# Editing a nanobody against a cupin domain

The target, an (S)-ureidoglycine aminohydrolase cupin domain-containing protein from Mycobacteriales: MTHIPAPAEMEPTPIVGATILSGEPKAAGSILYSTPDGRGTVGLFSCTPGKFRFTLEAEEFTHLLAGHIVIETDAGETIDATAGDTYILPAGQSMLIDIRETITDVYLSWSDA

The starting nanobody: QVQLVESGGGLVQAGDSLRLSCAASGRGVNNYRMGWFRQAPGKERERVASISSSGGSTDYADSVKGRFTISRDNAKRTLYLQMNTLKPEDTAVYYCAAIPSRFSYYWGQGTQVTVSS

Backbone model:
Amino acid sequence: MTHIPAPAEMEPTPIVGATILSGEPKAAGSILYSTPDGRGTVGLFSCTPGKFRFTLEAEEFTHLLAGHIVIETDAGETIDATAGDTYILPAGQSMLIDIRETITDVYLSWSDA
Amino acid sequence: QVQLVESGGGLVQAGDSLRLSCAASGRGVNNYRMGWFRQAPGKERERVASISSSGGSTDYADSVKGRFTISRDNAKRTLYLQMNTLKPEDTAVYYCAAIPSRFSYYWGQGTQVTVSS
Repeated sequence: MTHIPAPAEMEPTPIVGATILSGEPKAAGSILYSTPDGRGTVGLFSCTPGKFRFTLEAEEFTHLLAGHIVIETDAGETIDATAGDTYILPAGQSMLIDIRETITDVYLSWSDA
Repeated sequence: QVQLVESGGGLVQAGDSLRLSCAASGRGVNNYRMGWFRQAPGKERERVASISSSGGSTDYADSVKGRFTISRDNAKRTLYLQMNTLKPEDTAVYYCAAIPSRFSYYWGQGTQVTVSS
């Protein structure tokens, strides 16, 4: 059994590997737990408003705690989410991320080796 | 903590090859996705290539496809980037990264690659 208390701070993290399209999004995060094999990661994430294109390296479960985000995949699927929403994002697909109000989320990523 | 140290950079002529290495250490580093990123003067850092923890899945920026090859040796905890057919636009500081999750990176100090015409 593992208790993960709420972190006091999230560390600022650069938005690297993304193409910024508008705004000046500023991200921060905290890794809460990693599986012993490193294939699963649970984290907290926040990001201020902005629009960018990004491709996830692993499939990701996300629960939005605060804010407003719109995500469009290259396949034309769209998510428009606010606090309380849950969604699963695909790996390997370019996505247009539009953060309209500062988001905070908890996520679980997992990958096949 | 994860520590990453790049080597193999240098000054080369257009058309030449270079091989970059990244020595990795720290808890769980073999289980992380890893990548090479680069940053030219006045530009943002960009992804060049990434590779899954096992080495079974790779991804490349369009500008380097067919010329660069990422690989890893988990027994030696080393990440590689083979750079063939180098162009002046490949000039940048190259950074090794370990990537445990979305936008979470451990970075190396970088190694300079300069390609003269």

The site spans target strands and neighboring loops, mixing hydrophobic and charged residues. Numbering is sequential along each chain, not by an antibody scheme. All structures and outcomes here are computed, not measured.

Each trial edits the reference, the best binder so far. Only improvements are carried forward.

## CDR3 and the target's strands

Q: Is R102->P + S104->N, in CDR3, likely to strengthen binding?

A: No, it probably weakens it. Binder R102 forms salt bridges with target E60 and D105, hydrogen-bonds to T62 and lies against F45 and Y107, while S104 only grazes target T13. The variant cannot be placed reliably. Losing arginine's charge is a plausible cause, though neither edit is isolated.

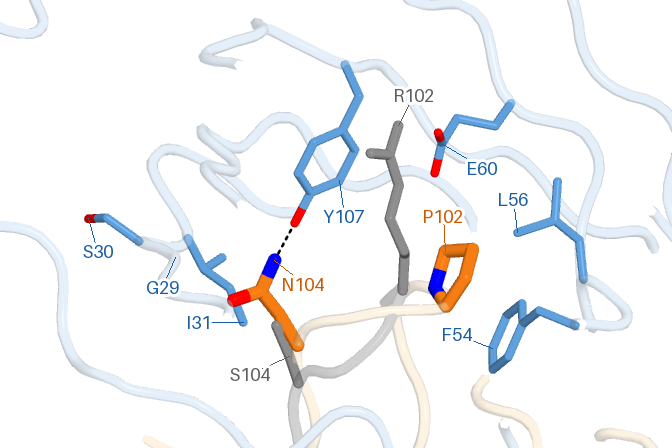
R102->P + S104->N near target E60 and Y107, with old side chains gray, new ones orange and target residues blue. Each close-up shows one of several predicted models, with close polar atoms joined by dashes; the text counts only contacts that most of the models share.

Q: Is S101->F + F103->T predicted to improve on the reference?

A: No, it is a step backward. Binder S101 hydrogen-bonds to target Y107, and F103 nestles among target I15, F45, F52 and F54. The new pose is uncertain, but phenylalanine may crowd position 101, and threonine may suit the hydrophobic patch poorly.

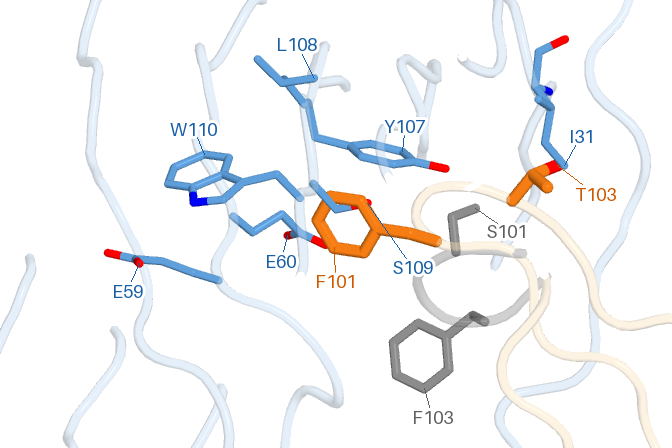
S101->F + F103->T, laid onto the earlier pose, with target I31, E60 and Y107.

Q: What is the expected impact of S101->D + R102->K on binding strength?

A: It is predicted to decrease, and no dependable pose emerges. Lysine keeps the charge but may not reproduce arginine's bonding to target E60, D105 and T62. Aspartate also brings negative charge toward that acidic area.

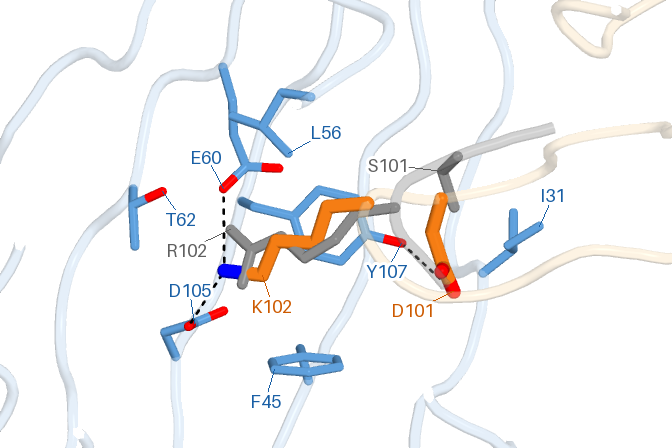
S101->D + R102->K with target E60, T62, D105 and Y107.

Q: Could S54->G + S101->N give a tighter hold?

A: No, a looser hold is predicted. Glycine removes a CDR2 side chain touching target A113, and asparagine enlarges the residue beside target Y107. Without a trustworthy pose, either could be responsible.

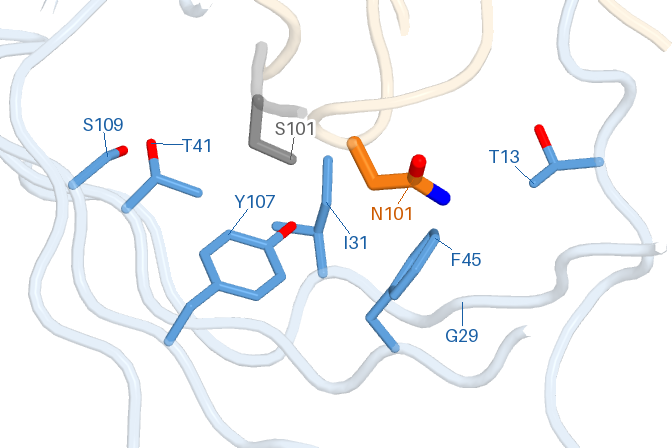
S101->N with target I31, T41 and Y107.

Q: Does S50->P + F103->V tend to improve or spoil predicted binding?

A: It seems to do neither. In CDR2, P50 touches target E57 but loses serine's hydrogen bond. V103 keeps target I15 and F45, yet no longer reaches F52 or F54. The pose shifts and CDR1 picks up target P36 and G38, perhaps compensating.

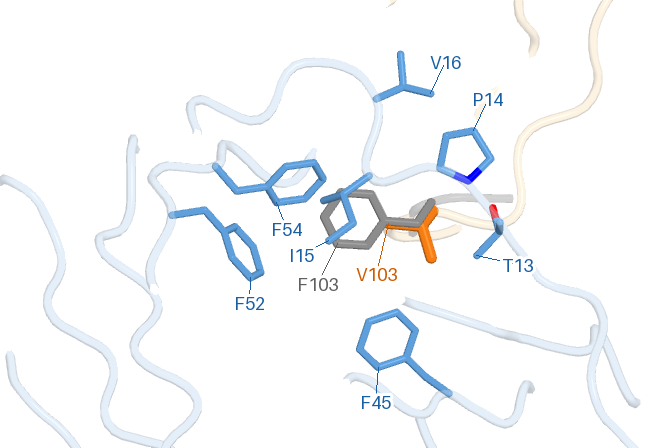
F103->V with target I15, F45, F52 and F54.

## CDR1, CDR2 and the target's loops

Q: Does G28->T + N31->H, in CDR1, make the modelled binder bind better?

A: No, predicted binding stays about the same. Binder G28 has no stable contact and N31 merely brushes target P36, D37 and G38, so there may be little to lose. The variant's placement is too doubtful to say more.

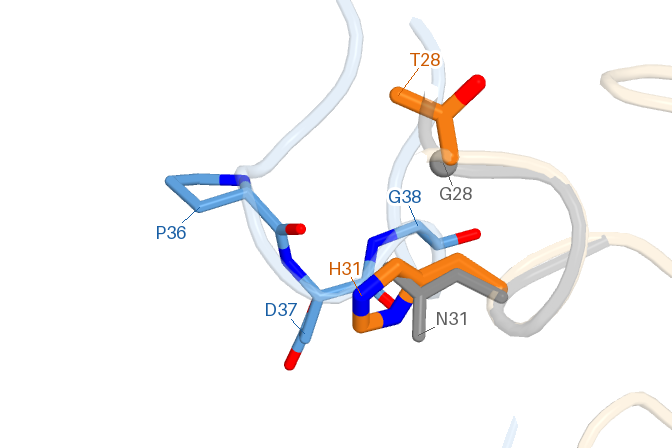
G28->T + N31->H, laid onto the earlier pose, with target P36, D37 and G38.

Q: Is R33->Y + S53->Q likely to strengthen binding?

A: No, it is probably neutral. Tyrosine removes a CDR1 positive charge beside target E57, while S53 in CDR2 has no lasting partner. The new pose is unreliable, so contacts cannot explain the tie.

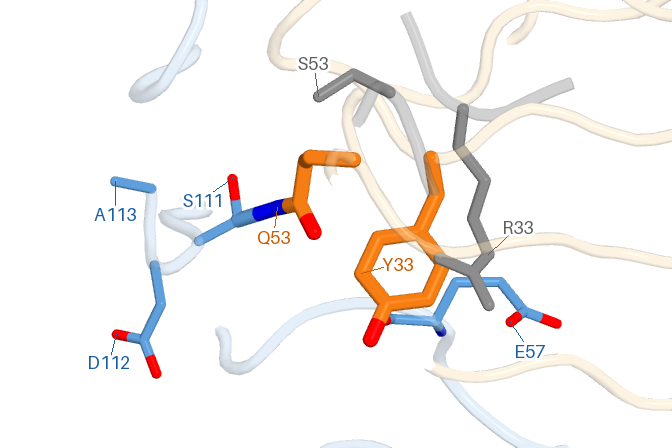
R33->Y + S53->Q with target E57, D112 and A113.

Q: Is S53->Y + D59->R, in CDR2, predicted to improve on the reference?

A: Yes, and it becomes the reference. Neither old residue holds the target steadily. Y53 now hydrogen-bonds to target R39 and rests against D112 and A113. R59 reverses a negative charge, forming a salt bridge with target E57 and touching A91 and G92. Binder R33 and S52 also engage target D112, although binder Y105 leaves target V16. Added surface and matched charge may both help.

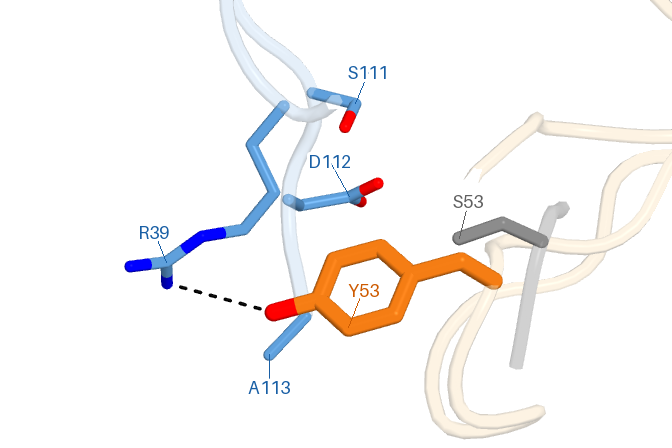
S53->Y with target R39, S111, D112 and A113.

Q: What is the expected impact of G28->N + I99->H on binding strength?

A: It is predicted to increase, and both edits are kept. Where glycine made no steady contact, N28 hydrogen-bonds to the backbone of target P36 and meets D37 and G38. H99 in CDR3 touches target E57 as isoleucine did, though a polar ring may suit that acid better. The gain comes despite binder S54 losing a hydrogen bond to target A113.

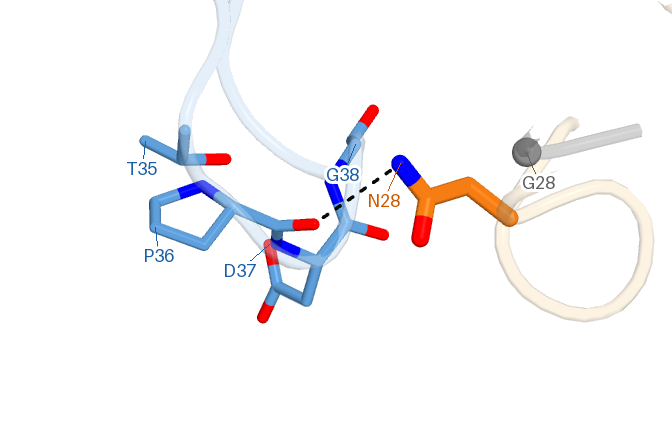
G28->N with target P36, D37 and G38.

## The CDR3 surface and its neighbors

Q: Could P100->I + S104->Y give a tighter hold?

A: Yes, a tighter hold is predicted, making this the new reference. I100 trades proline's backbone hydrogen bond to target T41 for hydrophobic contact with target I31. Y104 replaces an unengaged serine, covering target T13, G29 and I31 and hydrogen-bonding to the G29 backbone. Together they plausibly bury more of this strand.

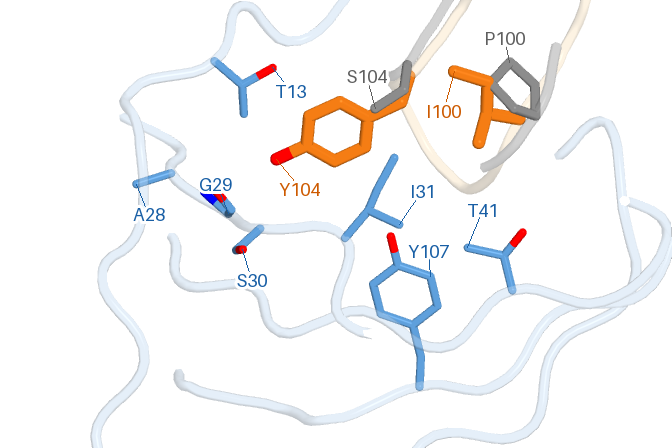
P100->I + S104->Y with target T13, G29, I31 and T41.

Q: Does M34->L + S101->A tend to improve or spoil predicted binding?

A: It seems to do neither. Position 34 in CDR1 stays off the target. A101 loses the hydrogen bond to target Y107 but still touches it and T41. Since F, D and N here all appear in poorer variants, small size may matter more than the hydroxyl.

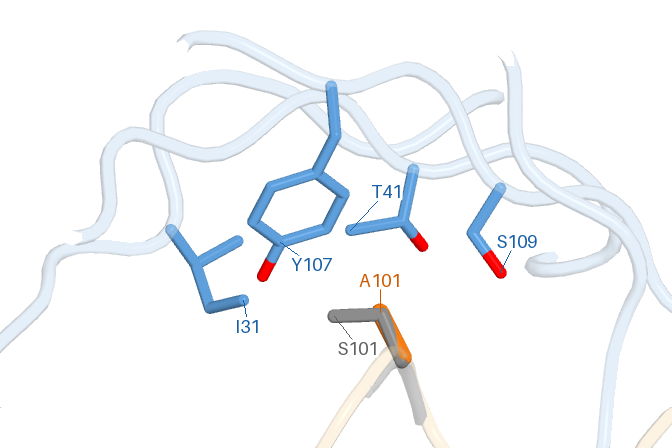
S101->A with target T41 and Y107.

Q: Does N31->Q + F103->W make the modelled binder bind better?

A: No, it is predicted to bind worse. Q31 loses asparagine's hydrogen bonds to target R39 and the D37 backbone, though its own backbone bonds to target S111. W103 keeps phenylalanine's hydrophobic partners and adds target T13, P14 and A27. Broader contact is no guarantee: the lost bonds or the bulkier ring may outweigh it.

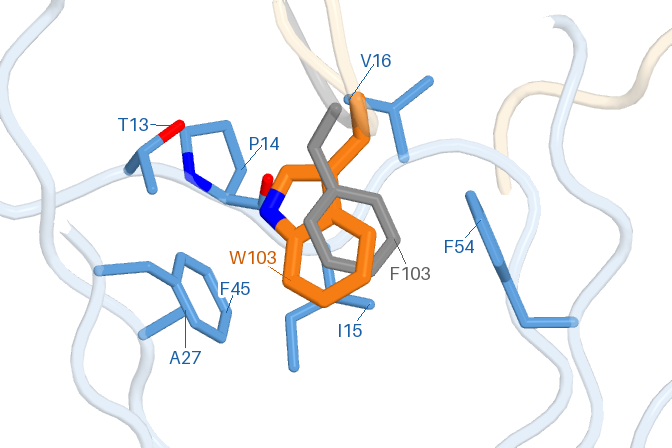
F103->W with target P14, I15, F45 and F54.

## The edges of the site

Q: Is Y53->G + I100->P likely to strengthen binding?

A: No, it probably weakens it greatly. G53 gives up tyrosine's contacts with target R39 and S111 through A113, and binder S52 and S54 lose contacts there too. P100 still touches target I31 and regains its bond to T41. This points toward the missing tyrosine, without isolating it.

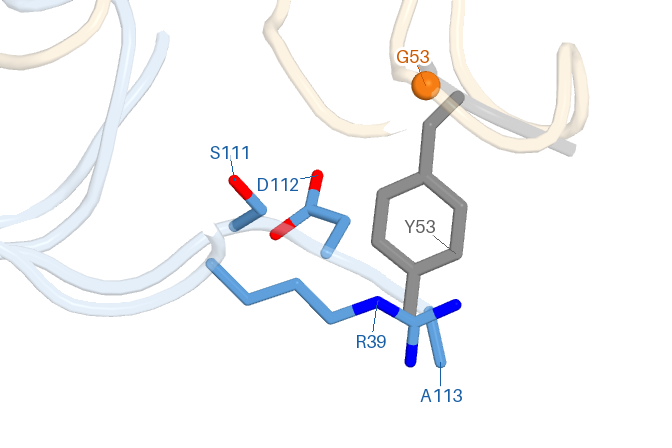
Y53->G with target R39, S111, D112 and A113.

Q: Is Y32->R + M34->L, in CDR1, predicted to improve on the reference?

A: No, they are roughly equal. Both tyrosine and arginine only skim target G38, and position 34 again has no steady partner, which probably explains the indifference.

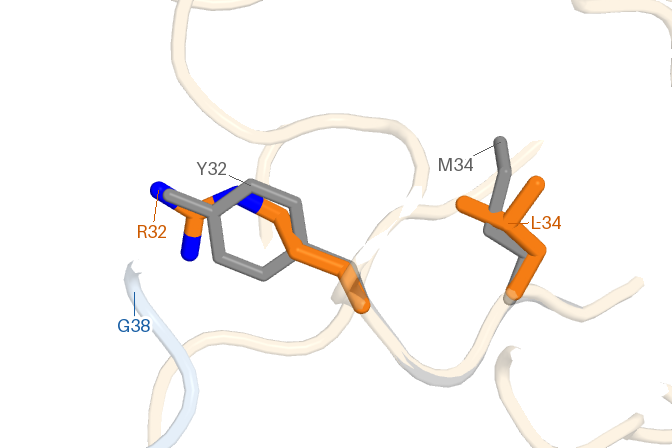
Y32->R + M34->L with target G38.

Q: What is the expected impact of S52->W + Y104->N on binding strength?

A: It is predicted to decrease sharply. W52 loses serine's hydrogen bond to the backbone of target A113 and hardly reaches D112 or A113. N104 retains only target I31. Binder R33 also loses its salt bridges to target E57 and D112, despite new backbone bonds nearby. Tryptophan may be too bulky at 52, and asparagine too short at 104.

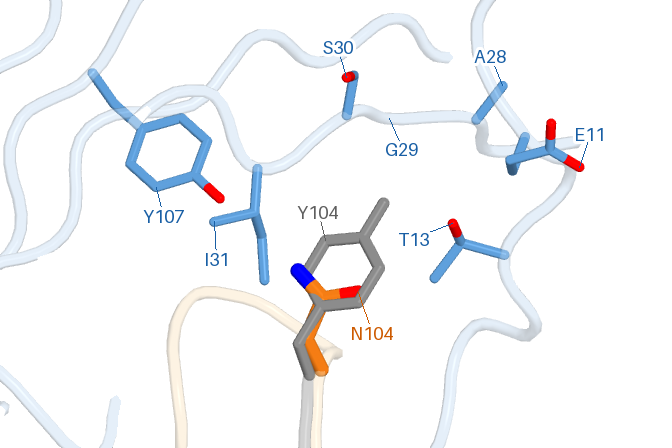
Y104->N with target T13, G29 and I31.

Q: Could Y32->S + Y104->W give a tighter hold?

A: No, a much looser hold is predicted. S32 drops a faint contact with target G38. W104 still covers target T13 and G29, but loses I31 and the G29 hydrogen bond, suggesting that tyrosine's shape and hydroxyl matter. Binder N31 also lets go of target R39, so the CDR1 edit may contribute.

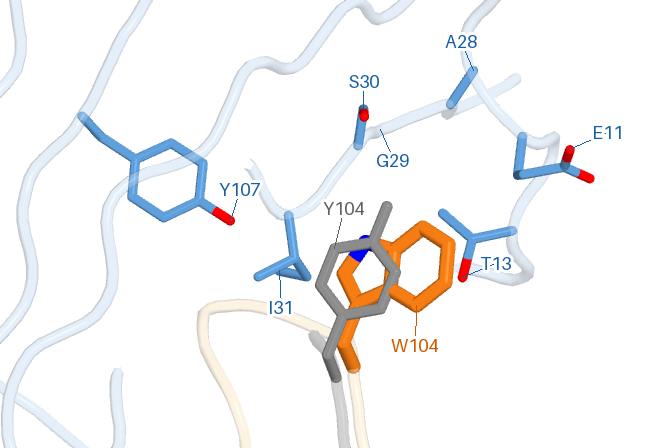
Y104->W with target T13, G29 and I31.

## The whole interface

The best design carries G28->N + S53->Y + D59->R + I99->H + P100->I + S104->Y. Its modelled interface is confident, and it is predicted to bind far better than the start.

Its sequence: QVQLVESGGGLVQAGDSLRLSCAASGRNVNNYRMGWFRQAPGKERERVASISYSGGSTRYADSVKGRFTISRDNAKRTLYLQMNTLKPEDTAVYYCAAHISRFYYYWGQGTQVTVSS

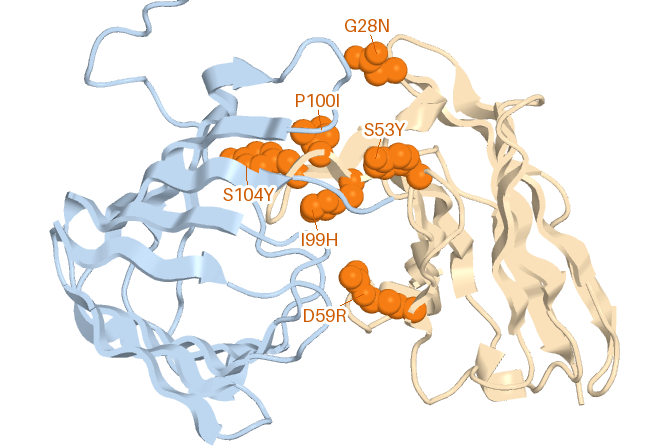
The final complex, with the target pale blue, the binder pale orange and side chains that differ from the start as orange spheres.

Because the edits come in pairs, single-position preferences are inferences. In CDR3, the predictions favor a small residue at 101, arginine at 102 for target E60 and D105, and phenylalanine at 103 for the hydrophobic patch, although valine is tolerated in a shifted pose. I100 and Y104 cover target I31, with the tyrosine also bonding to G29.

Around this core, they favor asparagines at binder 28 and 31 for the target's P36 to R39 loop, and a small S52 beside an aromatic Y53 for its C-terminal end. Target E57 suits positive or polar partners, such as binder R33, R47, R59 and H99.

They argue against enlarging 52 or 101, replacing R102, stripping the side chain from 53, or putting tryptophan at 103 or 104. Even another aromatic residue may not fit where phenylalanine or tyrosine does.